# Nanobody design against a Sulfurovum CI repressor N-terminal domain protein

The starting design was a nanobody modelled against a bacteriophage CI repressor N-terminal domain-containing protein from an unclassified Sulfurovum. Numbering is sequential along each chain.

Target: MIEFDDTITRLKQVLAQKTQKEKILDKEVAASLQLSPQYFAVIKRRKKIPYEALAHFSKQHGINLNWLLLAQDPPYLT

Starting nanobody: QVQLQESGGGLVQPGGSLRLSCAASGSVSSINNMGWYRQAPGKQREQVATITRGGYTYYADSVKGRFTISRDNAKNTVYLQMNSLKPEDTAVYYCNALRPKSADYFYFSWGQGTQVTVSS

The nanobody's CDR3 lay along a target helix, from Thr9 to Gln17, and the following loop, from Gln20 to Ile24. Binder Asn33, Tyr37 and Asn96 hydrogen-bonded to target Gln17, while framework Tyr37, Arg45 and Trp110 surrounded target Gln20. In CDR2, Tyr56 and Tyr58 covered a second target loop, Asp73 to Tyr76.

All structures and outcomes here came from computer prediction, and none was confirmed by experiment.

## 1. Asp104Ala/Tyr105Trp

The Asp104Ala/Tyr105Trp mutant was predicted to bind about as strongly as the starting design. CDR3 position 104 still touched target Lys12 and kept its backbone hydrogen bond to Ile24, which needs no particular side chain. Trp105 rested against target Lys23 without the tyrosine's hydrogen bond, and binder Asn96 lost its bond to Gln17. Neither change was kept.

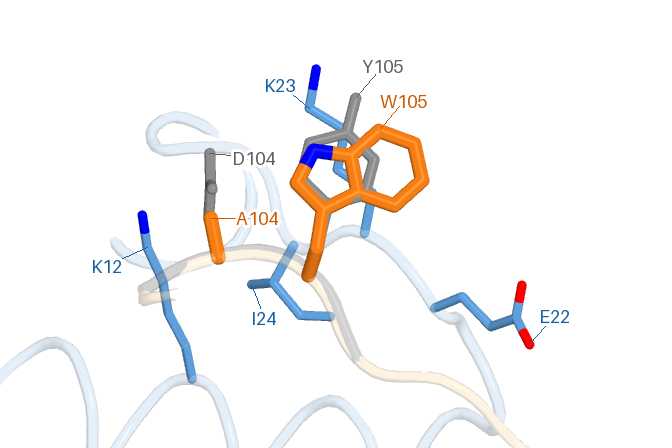
Asp104Ala/Tyr105Trp beside target Lys12, Glu22, Lys23 and Ile24, with old side chains gray, new ones orange and target residues blue. In every panel, a dashed line is a polar contact in that particular model; the text goes by what most predictions agree on, which may be fewer bonds.

## 2. Thr52Ile/Thr57Gly

Predicted binding after Thr52Ile/Thr57Gly was greatly reduced. Both CDR2 threonines had only grazed the target, near Tyr76. The mutant could not be placed reliably, so its contacts offered no explanation, though a bulkier residue at 52 or a flexible glycine at 57 may have unsettled the loop.

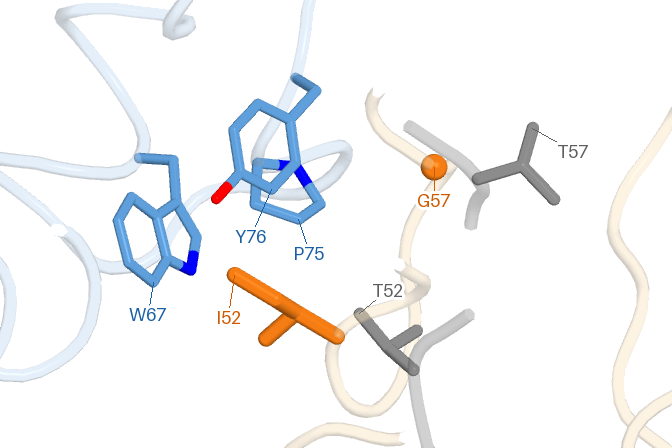
Thr52Ile/Thr57Gly near target Trp67, Pro75 and Tyr76.

## 3. Pro100Lys/Phe108His

Of the starting design and Pro100Lys/Phe108His, the far better predicted binder was the mutant. In CDR3, Phe108 had lain against target Ala16, Gln17 and Gln20 to Glu22, where the helix ends. His108 kept the Gln20 contact and the backbone bond to Glu22, and added hydrogen bonds to the backbone of Ala16 and Lys21. A polar ring plausibly suits the exposed backbone at a helix end.

Lys100 only brushed target Thr9. Elsewhere, binder Thr52 settled against Tyr76 and Phe106 reached Ile24. Both changes were carried forward, their separate contributions unresolved by this comparison.

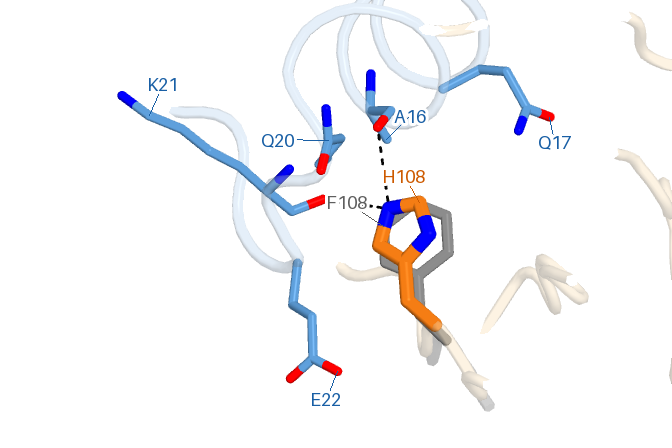
Phe108His among target Ala16, Gln17, Gln20, Lys21 and Glu22.

## 4. Tyr58Leu/Phe106His

Tyr58Leu/Phe106His seemed to hurt predicted binding badly relative to the best design so far. Leu58 still met target Tyr76, but without an aromatic ring. His106 stayed against target Lys12, Gln13 and Ala16 but lost Ile24, and binder Leu98 left Gln13. The largely nonpolar surface beneath 106 may prefer phenylalanine, although either change could have been responsible.

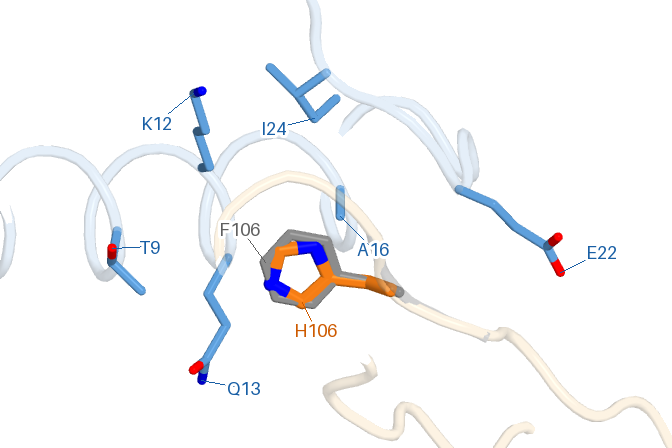
Phe106His with target Thr9, Lys12, Gln13, Ala16, Glu22 and Ile24.

## 5. Tyr105Arg

The Tyr105Arg mutant was expected to bind about as strongly as the best design so far, and was not kept. Arginine lay against target Lys23 as tyrosine had, despite bringing like charges together, and binder Leu98 lost its Gln13 contact. This CDR3 position apparently tolerated quite different long side chains.

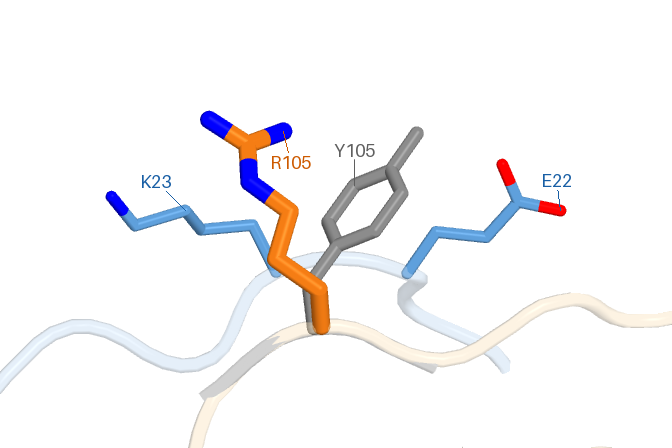
Tyr105Arg beside target Glu22 and Lys23.

## 6. Thr50Ser/Tyr56Pro

Modelled binding fell sharply after Thr50Ser/Tyr56Pro. Position 50 remained marginal, and Pro56 still touched target Asp73, Pro74 and Pro75. However, binder Thr52 left Tyr76, Tyr37 lost its side-chain bond to Gln17, and Asn33 switched from Gln17 to Gln13. Proline's rigid backbone may have reshaped CDR2, but it was not tested alone.

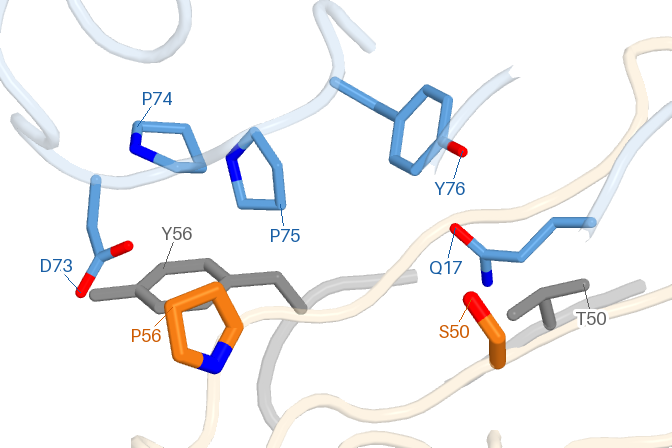
Thr50Ser/Tyr56Pro with target Gln17 and Asp73 to Tyr76.

## 7. Asn32Thr/Phe106Asn

Between Asn32Thr/Phe106Asn and the best design so far, the prediction strongly favored the latter. CDR1 position 32 skimmed target Gln13 with either residue. Asn106 kept Ala16 and the backbone bond to Glu22, but gave up Lys12, Gln13 and Ile24, probably being too small and polar to cover them. Binder Tyr37 and Asn96 also lost hydrogen bonds to Gln17.

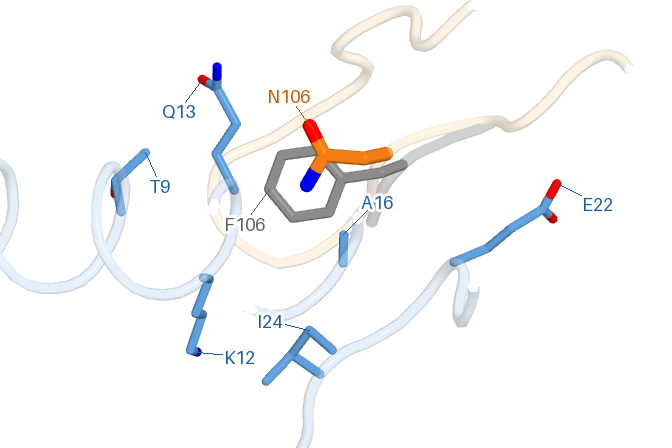
Phe106Asn with target Thr9, Lys12, Gln13, Ala16, Glu22 and Ile24.

## 8. Lys100Met/His108Asn

Lys100Met/His108Asn appeared very damaging to predicted binding. Position 100 stayed peripheral. Asn108 hardly reached target Ala16, Gln20 and Lys21 and made none of histidine's hydrogen bonds, while binder Arg45 lost a bond to Gln20. Polarity alone seemed insufficient at 108, perhaps because asparagine lacks histidine's reach, though Met100 may have contributed.

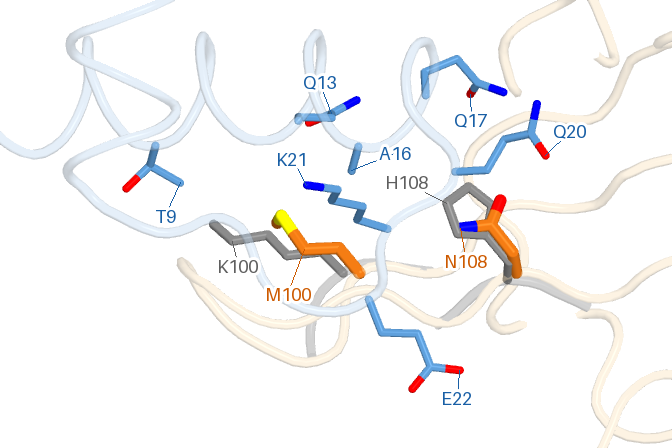
Lys100Met/His108Asn with target Thr9, Gln13, Ala16, Gln17 and Gln20 to Glu22.

## 9. Asn32Pro/Tyr58Ala

The Asn32Pro/Tyr58Ala mutant was predicted to bind less strongly than the best design so far. Pro32 lost the faint contact with target Gln13, and Ala58 offered Tyr76 only a methyl group in place of a ring. Binder Thr50 gained contact with Tyr76 and a bond to Gln17, apparently without making up for the Gln17 bonds lost by Tyr37 and Asn96.

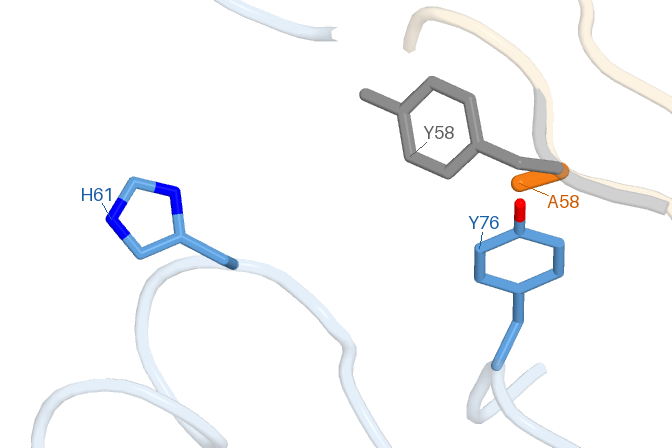
Tyr58Ala near target His61 and Tyr76.

## 10. Arg53Ser/Ala103Ser

Predicted binding improved after Arg53Ser/Ala103Ser. CDR2 position 53 had no lasting target contact before or after. In CDR3, Ser103 rested against target Thr9, which alanine had only grazed, and binder Asp104 gained contact with Lys23. A snugger CDR3 might explain the gain, but so might removing a positive charge near a lysine-rich target. Both changes were carried forward.

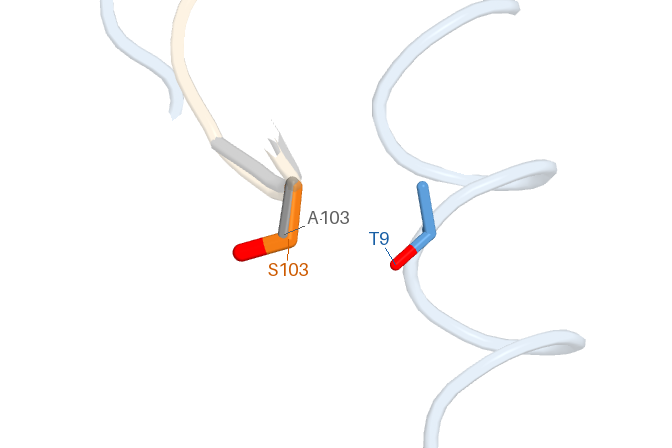
Ala103Ser beside target Thr9.

## 11. His108Phe

Of His108Phe and the best design so far, the mutant was by far the weaker predicted binder. The restored phenylalanine touched target Ala16 and Gln20 to Glu22, but the hydrogen bonds to Ala16, Lys21 and Glu22 disappeared, as did binder Asp104's contact with Lys23. This reversion isolated the value of histidine, suggesting that the site rewarded hydrogen bonding more than hydrophobic bulk.

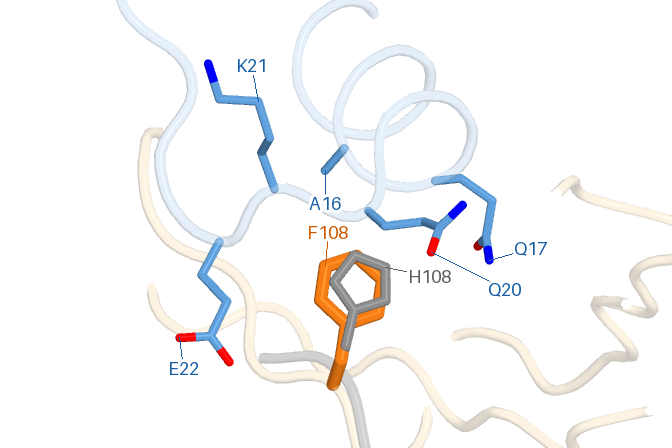
His108Phe among target Ala16, Gln17, Gln20, Lys21 and Glu22.

## 12. Thr52Asn/Phe106Tyr

Thr52Asn/Phe106Tyr looked strongly unfavorable for predicted binding. Asn52 gave up threonine's contact with target Tyr76. Tyr106 added hydrogen bonds to the backbone of target Thr9 and Gln13 but lost Ile24. Binder Asp104 formed a salt bridge with Lys12, while Leu98 left Gln13 and Ala16. The new polar bonds apparently did not offset the lost packing, though neither change could be singled out.

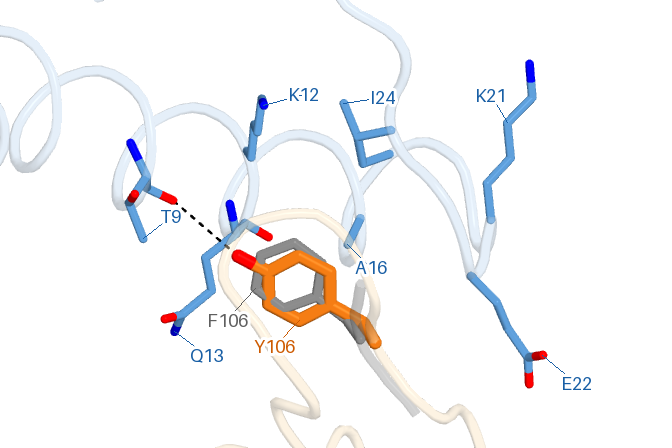
Phe106Tyr with target Thr9, Lys12, Gln13, Ala16, Lys21, Glu22 and Ile24.

## 13. Tyr107Arg

The Tyr107Arg mutant was predicted to bind more strongly than the best design so far. In CDR3, tyrosine had made only glancing contact with target Glu22, whereas arginine formed a salt bridge with it. Pairing with this acidic residue between two lysines was the likely benefit, and the change was carried forward.

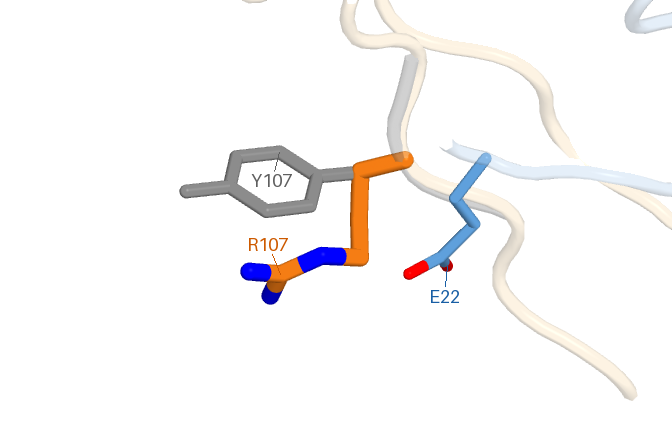
Tyr107Arg beside target Glu22.

## 14. Arg107Lys

Computed binding after Arg107Lys was essentially unchanged. Lysine preserved the salt bridge with target Glu22, although binder Leu98 lost contact with Gln13 and Tyr105 with Lys23. The positive charge seemed to matter more than the group carrying it. Arginine was retained.

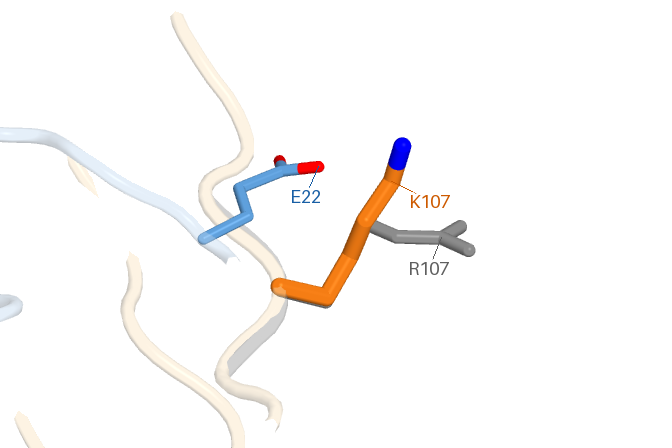
Arg107Lys beside target Glu22.

## 15. Asn33Gly

Between Asn33Gly and the best design so far, the better predicted binder was the existing design. Glycine removed CDR1's hydrogen bond to target Gln17, and binder Tyr37 and Asn96 lost their bonds to that side chain too. A new bond from His108 to the Gln20 backbone did not compensate. Asn33 may hold Gln17 in position for its other partners.

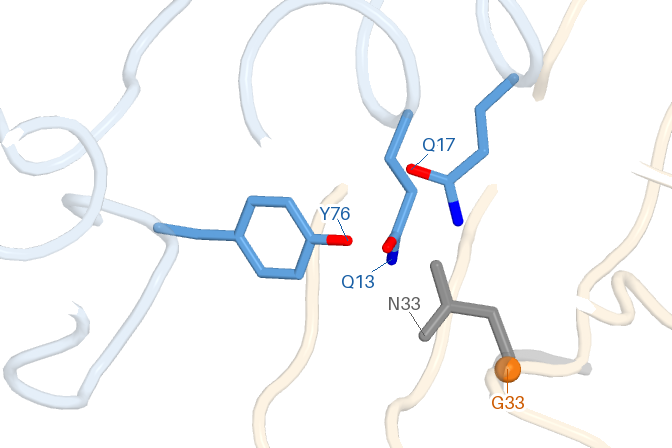
Asn33Gly with target Gln13, Gln17 and Tyr76.

## 16. Tyr56Ile/Leu98Ile

Tyr56Ile/Leu98Ile came with a large drop in predicted binding. Ile56 still touched target Asp73 to Pro75, but lacked the flat ring that often stacks well on prolines. In CDR3, Ile98 kept leucine's contact with target Gln17 and lost Gln13. Binder Asn33, Tyr37 and Asn96 all lost hydrogen bonds to Gln17, a disruption that either change could have caused.

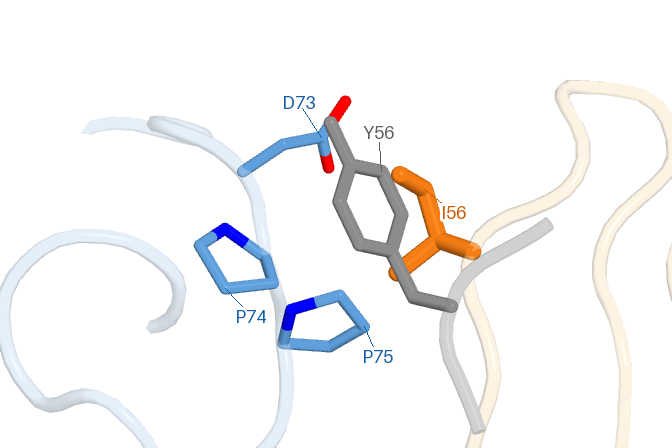
Tyr56Ile against target Asp73, Pro74 and Pro75.

## 17. Tyr58Ile/Tyr105Val

The Tyr58Ile/Tyr105Val mutant was expected to bind far less strongly than the best design so far. Ile58 still contacted target Tyr76. Tyr105 had by now come to rest against target Glu22 and hydrogen-bond to it, whereas the short Val105 reached only Lys23. Losing either tyrosine could have accounted for the decline.

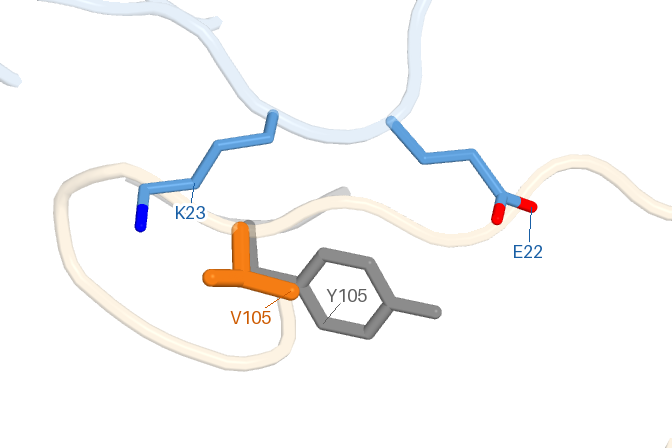
Tyr105Val beside target Glu22 and Lys23.

## The best design and what the target wants

The best design came from mutant 13 and carried Arg53Ser/Pro100Lys/Ala103Ser/Tyr107Arg/Phe108His. It was predicted to bind far better than the start, with a confidently modelled interface.

Final nanobody: QVQLQESGGGLVQPGGSLRLSCAASGSVSSINNMGWYRQAPGKQREQVATITSGGYTYYADSVKGRFTISRDNAKNTVYLQMNSLKPEDTAVYYCNALRKKSSDYFRHSWGQGTQVTVSS

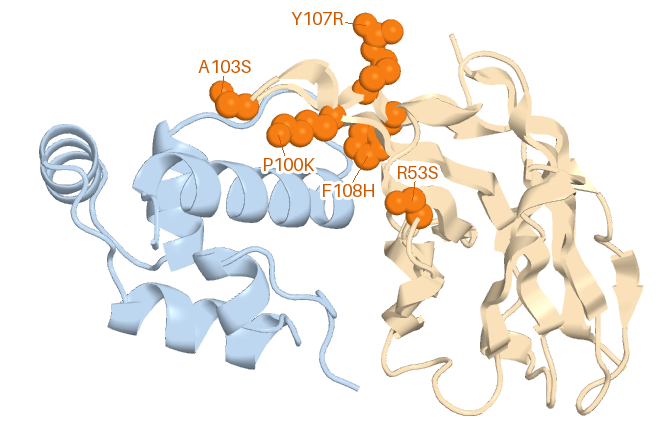
The final complex, with the target pale blue, the binder pale orange and side chains that differ from the start as orange spheres.

The clearest predicted preferences, each supported by a single change, were histidine at binder position 108 to bond with the backbone at the target's helix end, arginine or lysine at 107 opposite target Glu22, and asparagine at 33 facing target Gln17. Binder Tyr37 and Asn96 completed the polar network around Gln17, while Arg45 and Trp110 flanked Gln20, though these were never varied.

On less direct evidence from paired changes, the predictions favored Phe106 across the target helix and Ile24, with Thr52, Tyr56 and Tyr58 against the target's Asp73 to Tyr76 loop. Serines at 53 and 103 were favored together, and position 105 accepted several large side chains.

The predictions argued against phenylalanine at 108 and glycine at 33 and, more tentatively, against polar replacements at 106 or loss of the CDR2 rings. Designs that gained new hydrogen bonds while giving up established packing or the Gln17 network fared poorly.